The starting design is a nanobody (VHH) modelled against a coil-containing protein from an unclassified Caudoviricetes phage, possibly just one domain of it.

Target: MSNEMTVKQATSLIQEKKAQVARMTSIFRAAKDDLALVQAATNSMIESGEIDLDAMEAIHNKAEQLKEVFAQITLETSMD

Starting design: EVQLVESGGGLVQAGGSLRLSCVASGITIKGHFLAWYRQPPGNERDWVATIISKYAAYADSVKGRFTVSRDNAKNTLYLQMNSLEPEDTATYYCWDSNSQIWGQGTLVTVSS

Predicted complex (target, then binder):
């Protein structure tokens, strides 16, 4: 007698994995685009010699958000 | 309740201008990465512009014609669209990257 996963269960698992990959891809794309603007903003501040405190706050908040995102990804990939 | 609400869309002839607004409630947008995206009919959602503080980046297709800005006191993001072309026809969405919240969208139709 078989303990094999049914075709229905396997199909459901495949769809779940596809959704997970799509979510992770979207997260990395958004992070990449935001960091490109961080580079542009910091380069501008370095070149001008002026500090934009609102931009620095935005950069700090983004850094905190990304730390939380990467911590969650690490947890998900290490539980197996 | 946390919401982003876009407004200002409508029908405009090619060469015309529109100004879109995105009002946030339930969150404060100061210190957030904010963006505009658009979804042309039958197509995927495309990036238009992103702003932090006074710094902005634009898609090549809108550079020089569109200007993104913000008013932190009004908790509002703006998109000024000039020299509109039929290819700019889309539903425009406001996006707060930090909160990962989308607005419901506002339709812009540019007729030739």
């Amino acid at each position: 007698m078989s303990n094999e996963m049914t075709v229905k269960q396997a199909t459901s698992l495949i769809q779940e994995k596809k959704a997970q990959v799509a979510r992770m891809t979207s997260i990395f794309r958004a992070a990449k685009d935001d960091l490109a603007l961080v580079q542009a903003a910091t380069n501008s501040m370095i070149e001008s010699g002026e500090i934009d405190l609102d931009a620095m706050e935005a950069i700090h908040n983004k850094a905190e958000q990304l730390k939380e995102v990467f911590a969650q990804i690490t947890l998900e990939t290490s539980m197996d | 309740e946390v919401q982003l609400v876009e407004s200002g869309g409508g029908l405009v002839q090619a060469g015309g201008s529109l100004r879109l607004s995105c009002v946030a409630s339930g969150i404060t947008i100061k210190g957030h990465f904010l963006a505009w995206y658009r979804q042309p009919p039958g197509n995927e959602r495309d990036w238009v512009a992103t702003i932090i503080s006074k710094y902005a980046a634009y898609a090549d297709s809108v550079k020089g014609r569109f200007t993104v800005s913000r008013d932190n006191a009004k908790n509002t993001l703006y998109l000024q669209m000039n020299s509109l072309e039929p290819e700019d026809t889309a539903t425009y969405y406001c996006w707060d990257s930090n909160s990962q919240i989308w607005g419901q969208g506002t339709l812009v139709t540019v007729s030739s």

Residues are numbered sequentially along each chain, without an antibody scheme. All structures and binding effects here are computed from predicted interfaces, and none is measured.

The nanobody sits on a mostly helical surface. In CDR1, Phe33 rests against target Asp34, Val38, Ala58 and Lys62, while Lys30 forms salt bridges with target Asp54 and Glu57. CDR2 covers target Leu37, Ala41 and Ala55 and reaches the loop residue Asp52. CDR3 hydrogen-bonds to target Asp34, Lys62 and Gln65. Each variant is compared with the parent sequence, the best design up to that point.

## Ser97→Ala

With Ser97→Ala in CDR3, the nanobody is predicted to bind more weakly. The serine hydrogen-bonds to target Asp34 and Lys62, and through its backbone to Gln65. Alanine yields no reliable pose, suggesting that the hydroxyl helps seat the loop.

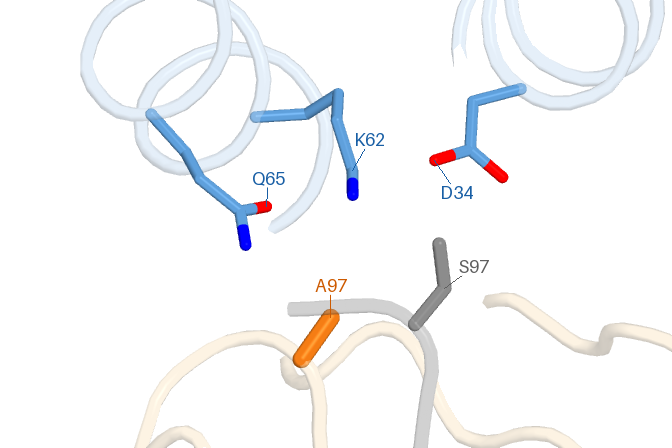
Ser97→Ala beside target Asp34, Lys62 and Gln65, with the old side chain gray, the new one orange and target residues blue. Each close-up shows one of several predicted models, with close polar atoms joined by dashes; some don't hold up in repeat predictions, and the text doesn't count them.

## Ile52→Val/Asn98→Asp

The pair Ile52→Val/Asn98→Asp is predicted to bind more tightly and becomes the parent sequence. Val52 in CDR2 keeps target Leu37 but lets go of Ala58. Asp98 in CDR3 retains the backbone bond to target Gln65 and adds a salt bridge with Lys62.

Elsewhere, binder Phe33 gains target Leu37 and Ile59, and framework Tyr37 bonds to target Asp33. Binder Lys30 loses its salt bridges, and Gly31 its backbone bond to target Asn61. The new charge pair may help, but neither mutation is isolated.

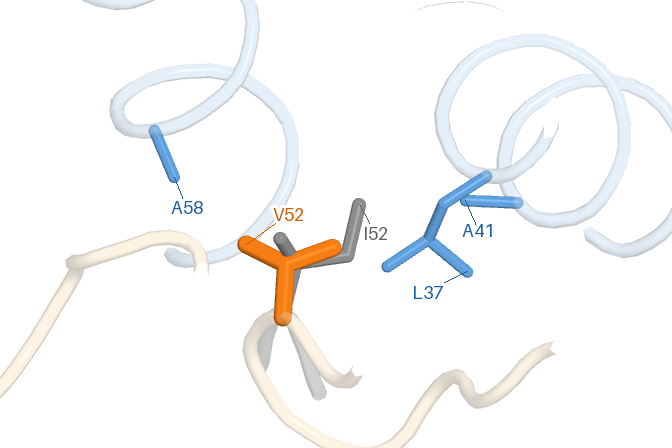
Ile52→Val with target Leu37, Ala41 and Ala58.

## Ser97→Arg

Ser97→Arg is predicted to weaken binding. Arginine reaches target Ala30 and forms a salt bridge with Asp34, but gives up serine's bonds to Lys62 and Gln65. Binder Tyr37 and Trp47 also lose target Asp33, so the long side chain probably unsettles its surroundings.

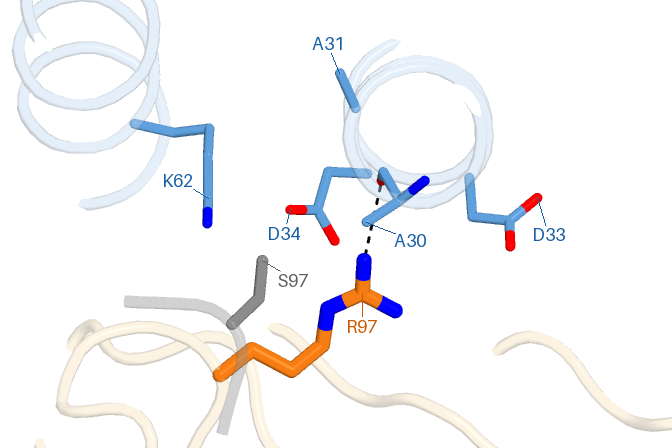
Ser97→Arg with target Ala30, Asp33, Asp34 and Lys62.

## Phe33→Tyr/Ile51→Met

Much weaker binding is predicted for Phe33→Tyr/Ile51→Met. Tyrosine hydrogen-bonds to target Asp34 but loses phenylalanine's contacts with Val38, Ala58 and Ile59, and the binder's Asp98 salt bridge breaks. CDR2 position 51 only grazes target Leu37 either way, making the tyrosine the likelier cause.

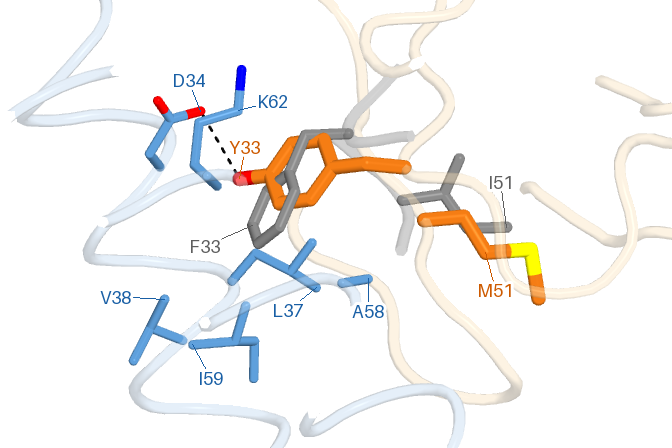
Phe33→Tyr/Ile51→Met with target Asp34, Leu37, Val38, Ala58, Ile59 and Lys62.

## Gln100→Gly

Gln100→Gly in CDR3 leaves predicted binding about the same, and the parent sequence stays. Glutamine only brushes target Gln65 and glycine makes no lasting contact, so little appears to be lost.

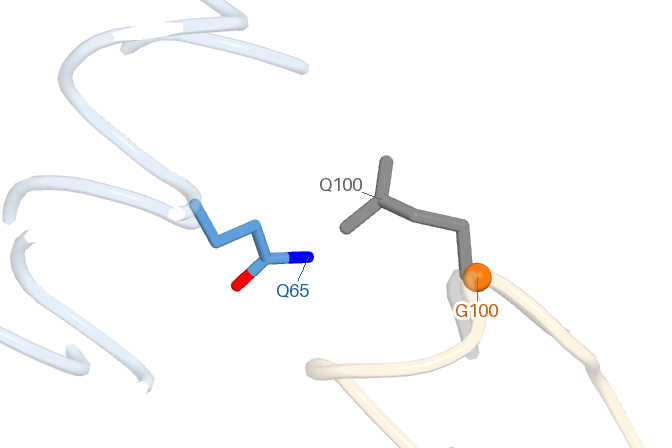
Gln100→Gly beside target Gln65.

## Asp98→Ala

The Asp98→Ala variant is predicted to bind far more weakly. Both the salt bridge with target Lys62 and the backbone bond to Gln65 disappear, as does binder Tyr37's bond to target Asp33. A polar side chain here may help hold CDR3 in place.

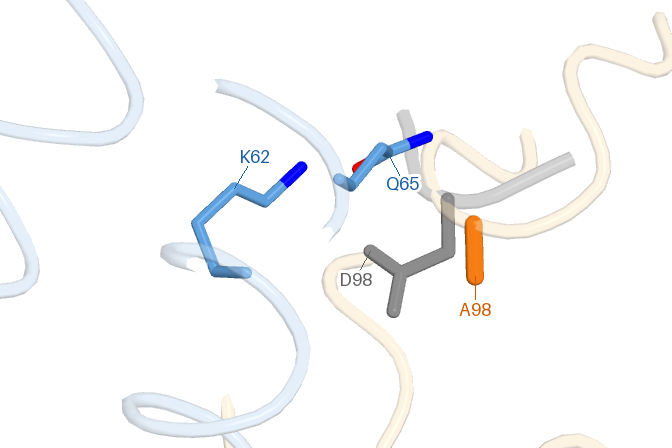
Asp98→Ala with target Lys62 and Gln65.

## Phe33→Leu

Phe33→Leu is predicted to bind much more weakly. Of the target patch under the ring, leucine keeps only Leu37. The pose shifts, with binder Lys54 pairing with target Glu50 and binder Asp98 parting from target Lys62. Hydrophobicity alone seems insufficient without the ring's broad face.

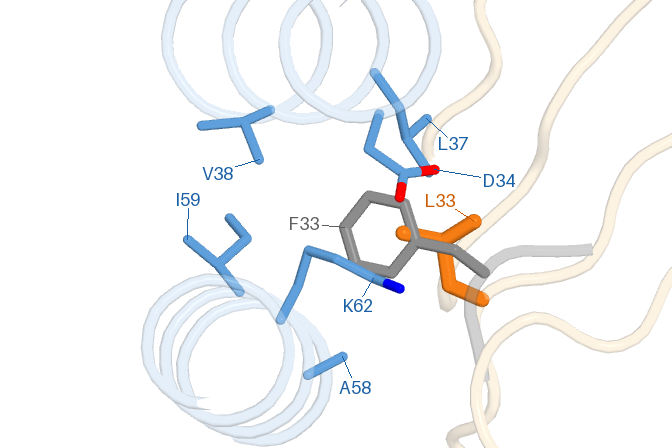
Phe33→Leu with target Asp34, Leu37, Val38, Ala58, Ile59 and Lys62.

## Tyr55→Arg

For Tyr55→Arg in CDR2, the prediction is weaker binding. Tyrosine lies across target Ala41, Ser44, Asp52 and Ala55. Arginine forms a salt bridge with Asp52 and touches Met45 but leaves the small residues, which probably suit a flat ring better.

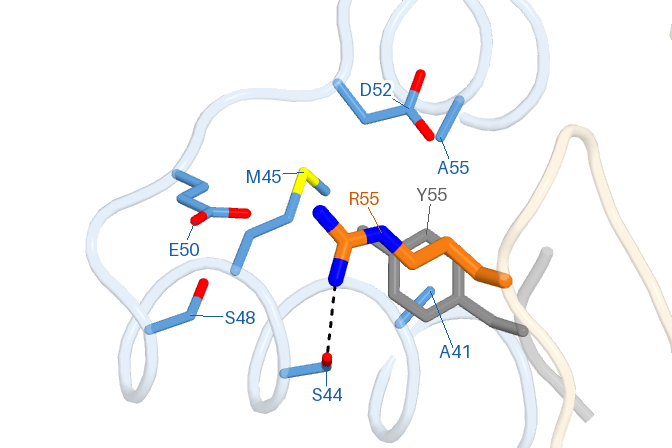
Tyr55→Arg with target Ala41, Ser44, Met45, Asp52 and Ala55.

## Gly31→Ile/Asp98→Ser

Gly31→Ile/Asp98→Ser is predicted to bind about as tightly as the parent sequence and is not kept. Where glycine hardly meets target Ala58, Ile31 in CDR1 contacts Asp54, Glu57 and Ala58, and binder Lys30 regains its bridge to target Asp54. Ser98 loses the salt bridge with target Lys62 but keeps the backbone bond to Gln65. Gains may offset losses, or serine may simply be adequate here.

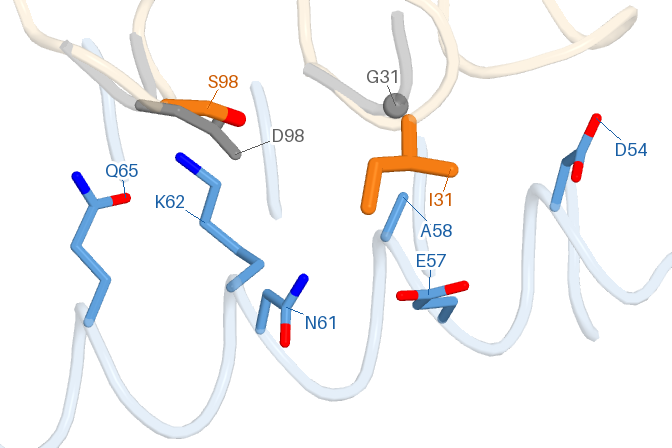
Gly31→Ile/Asp98→Ser with target Asp54, Glu57, Ala58, Lys62 and Gln65.

## Phe33→Tyr

On its own, Phe33→Tyr is predicted to bind far more weakly. No dependable pose emerges, perhaps because the added hydroxyl fits poorly among target Val38, Ala58 and Ile59. This mutation could therefore account for the earlier result without binder Met51.

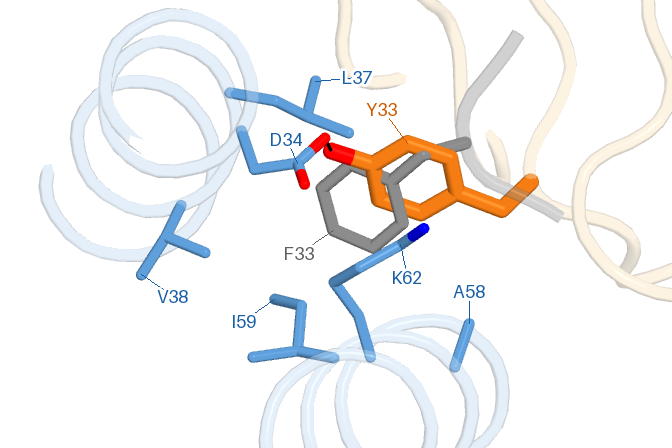
Phe33→Tyr with target Asp34, Leu37, Val38, Ala58, Ile59 and Lys62.

## Ile51→Val/Asp98→Tyr

Predicted binding falls sharply with Ile51→Val/Asp98→Tyr. Binder position 51 remains marginal. Tyr98 keeps the backbone bond to target Gln65 and leans on Asn61, but the Lys62 salt bridge goes. Binder Ser97 and Tyr37 also lose their bonds to target Asp34 and Asp33, respectively. The bulky ring is the likelier cause, though it is not tested alone.

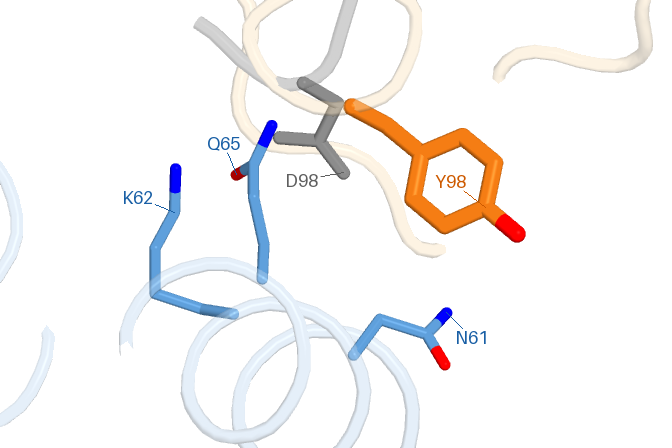
Asp98→Tyr with target Asn61, Lys62 and Gln65.

## Gly31→Asn/Ser97→Val

The double mutant Gly31→Asn/Ser97→Val is predicted to bind much more weakly. Its pose is too uncertain to assign contacts. Like alanine, valine lacks the hydroxyl that bonds to target Asp34 and Lys62, but binder Asn31 may also contribute.

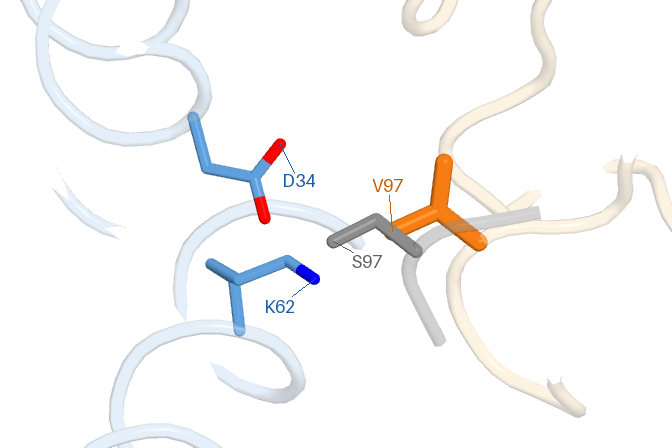
Ser97→Val with target Asp34 and Lys62.

## Ala57→Arg

Ala57→Arg in CDR2 is predicted to bind more tightly and is carried forward. Alanine scarcely reaches target Leu37, whereas arginine lies along Ala36, Leu37 and Ala40. No salt bridge appears, so the benefit probably comes from its long aliphatic stem covering nonpolar helix surface.

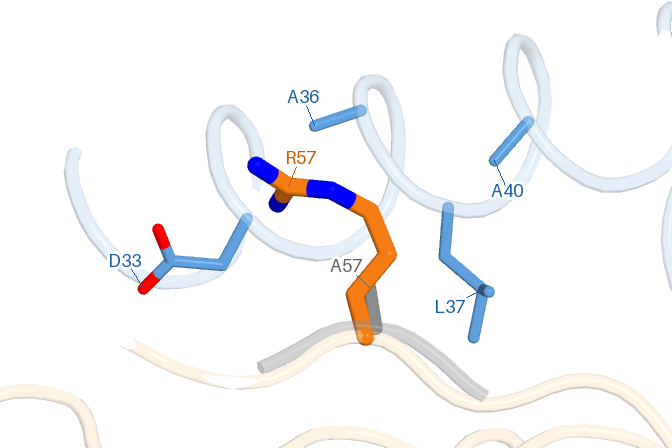
Ala57→Arg with target Asp33, Ala36, Leu37 and Ala40.

## Gln100→Phe

Tighter binding is predicted for Gln100→Phe, which joins the parent sequence. The ring settles against target Ile27, Gln65 and Val69, which glutamine only skims. Binder Trp95 gains target Ile27, framework Trp102 bonds to target Ser26, and binder Ser97 now holds target Lys62 through a backbone bond. The ring appears to fill an underused hydrophobic patch.

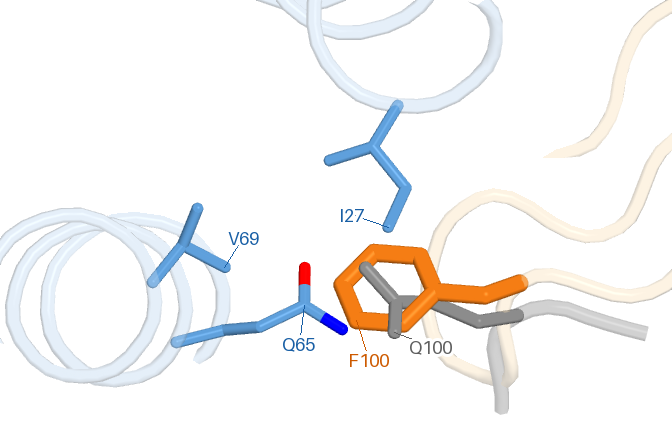
Gln100→Phe with target Ile27, Gln65 and Val69.

## Phe100→Gly

Phe100→Gly is predicted to bind more weakly. The packing against target Ile27, Gln65 and Val69 vanishes, and binder Trp95 also loses Ile27. Glycine is harmless in place of glutamine but costly here, which supports the ring's packing as the source of the gain.

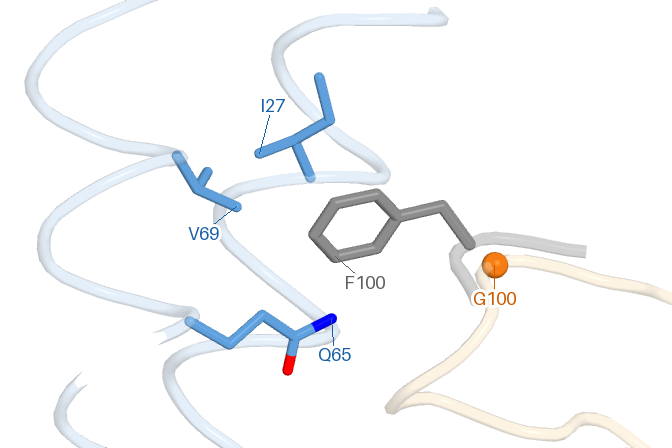
Phe100→Gly with target Ile27, Gln65 and Val69.

## Phe33→Glu

With Phe33→Glu, predicted binding is far weaker. The variant has no trustworthy pose. Glutamate would put a negative charge on a largely nonpolar patch beside target Asp34, likely compounding the loss of the ring.

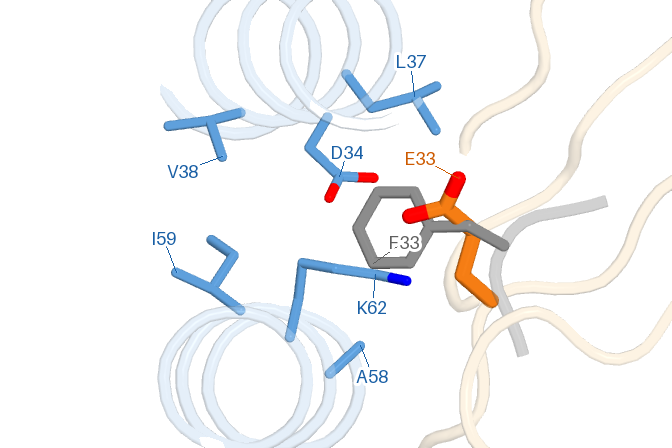
Phe33→Glu with target Asp34, Leu37, Val38, Ala58, Ile59 and Lys62.

## Ser53→Tyr

Ser53→Tyr in CDR2 makes little difference to predicted binding and is not adopted. Serine hydrogen-bonds to target Asp52 and touches Ala55. Tyrosine instead covers Asp54, Ala55 and Ala58, while binder Tyr55 picks up a bond to target Asp52, apparently an even exchange.

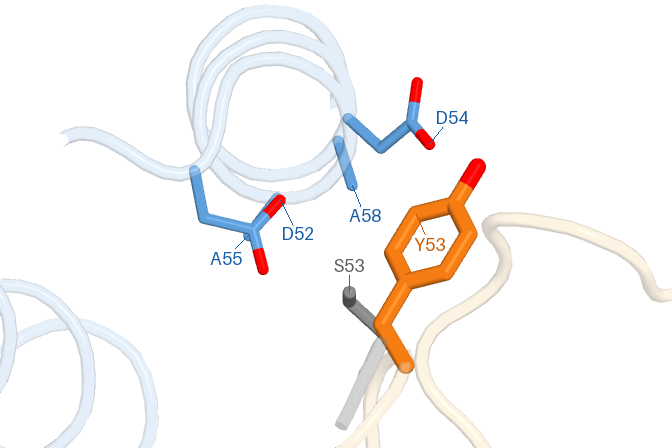
Ser53→Tyr with target Asp52, Asp54, Ala55 and Ala58.

## Phe33→Gln

The Phe33→Gln variant is predicted to bind much more weakly. Again no pose can be assigned reliably. Glutamine is neutral, so charge is probably not glutamate's only problem, and the target patch seems to need a nonpolar ring.

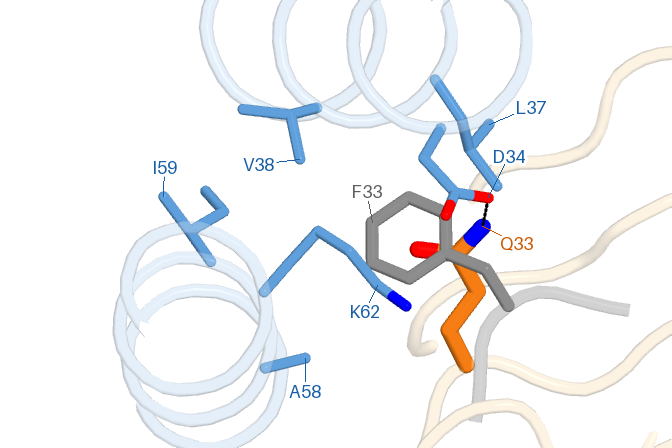
Phe33→Gln with target Asp34, Leu37, Val38, Ala58, Ile59 and Lys62.

## Val52→Phe/Ser53→Tyr

Together, Val52→Phe/Ser53→Tyr are predicted to bind more weakly. Phe52 extends from target Leu37 to Ala41, Ala55, Ala58 and Ile59, and Tyr53 lies against Asp52, Asp54 and Ala55. However, binder Phe33 loses target Leu37 and Ile59. Since Ser53→Tyr alone changes little, the new ring at 52 probably competes with Phe33 for space.

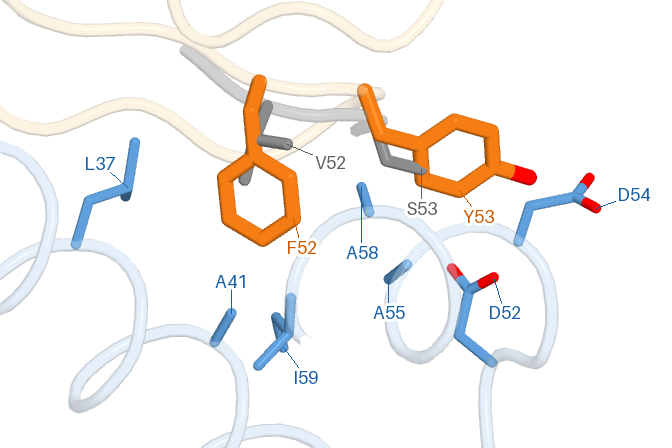
Val52→Phe/Ser53→Tyr with target Leu37, Ala41, Asp52, Asp54, Ala55, Ala58 and Ile59.

## The resulting design

The best design carries Ile52→Val/Ala57→Arg/Asn98→Asp/Gln100→Phe. It is predicted to bind far more tightly than the starting design, with a confidently modelled interface.

Final sequence: EVQLVESGGGLVQAGGSLRLSCVASGITIKGHFLAWYRQPPGNERDWVATIVSKYARYADSVKGRFTVSRDNAKNTLYLQMNSLEPEDTATYYCWDSDSFIWGQGTLVTVSS

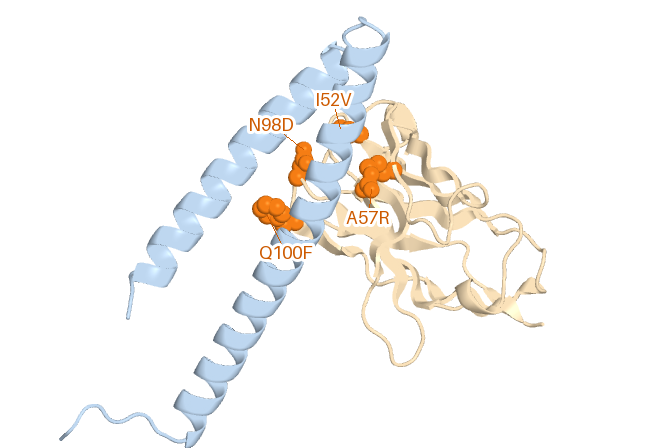
The whole complex, with the target pale blue, the binder pale orange and side chains that differ from the start as orange spheres.

## What the target wants

The predictions favor phenylalanine at binder position 33, covering the patch around target Leu37, Val38, Ala58 and Ile59, with a modest side chain such as valine nearby at 52. In CDR3 they favor Ser97 for its bond to target Asp34, and a small polar residue at 98, with aspartate able to pair with target Lys62.

Around this core, they favor broad packing by the binder: Tyr55 over target Ala41 and Ala55, Arg57 along target Ala36, Leu37 and Ala40, and Phe100 against target Ile27 and Val69. Binder position 53 accepts serine or tyrosine.

They argue against replacing binder Phe33, even with tyrosine, crowding it from position 52, removing the hydroxyl at 97, or placing alanine or probably a large ring at 98. A new salt bridge, as with arginine at 55 or 97, is not predicted to repay the contacts it displaces.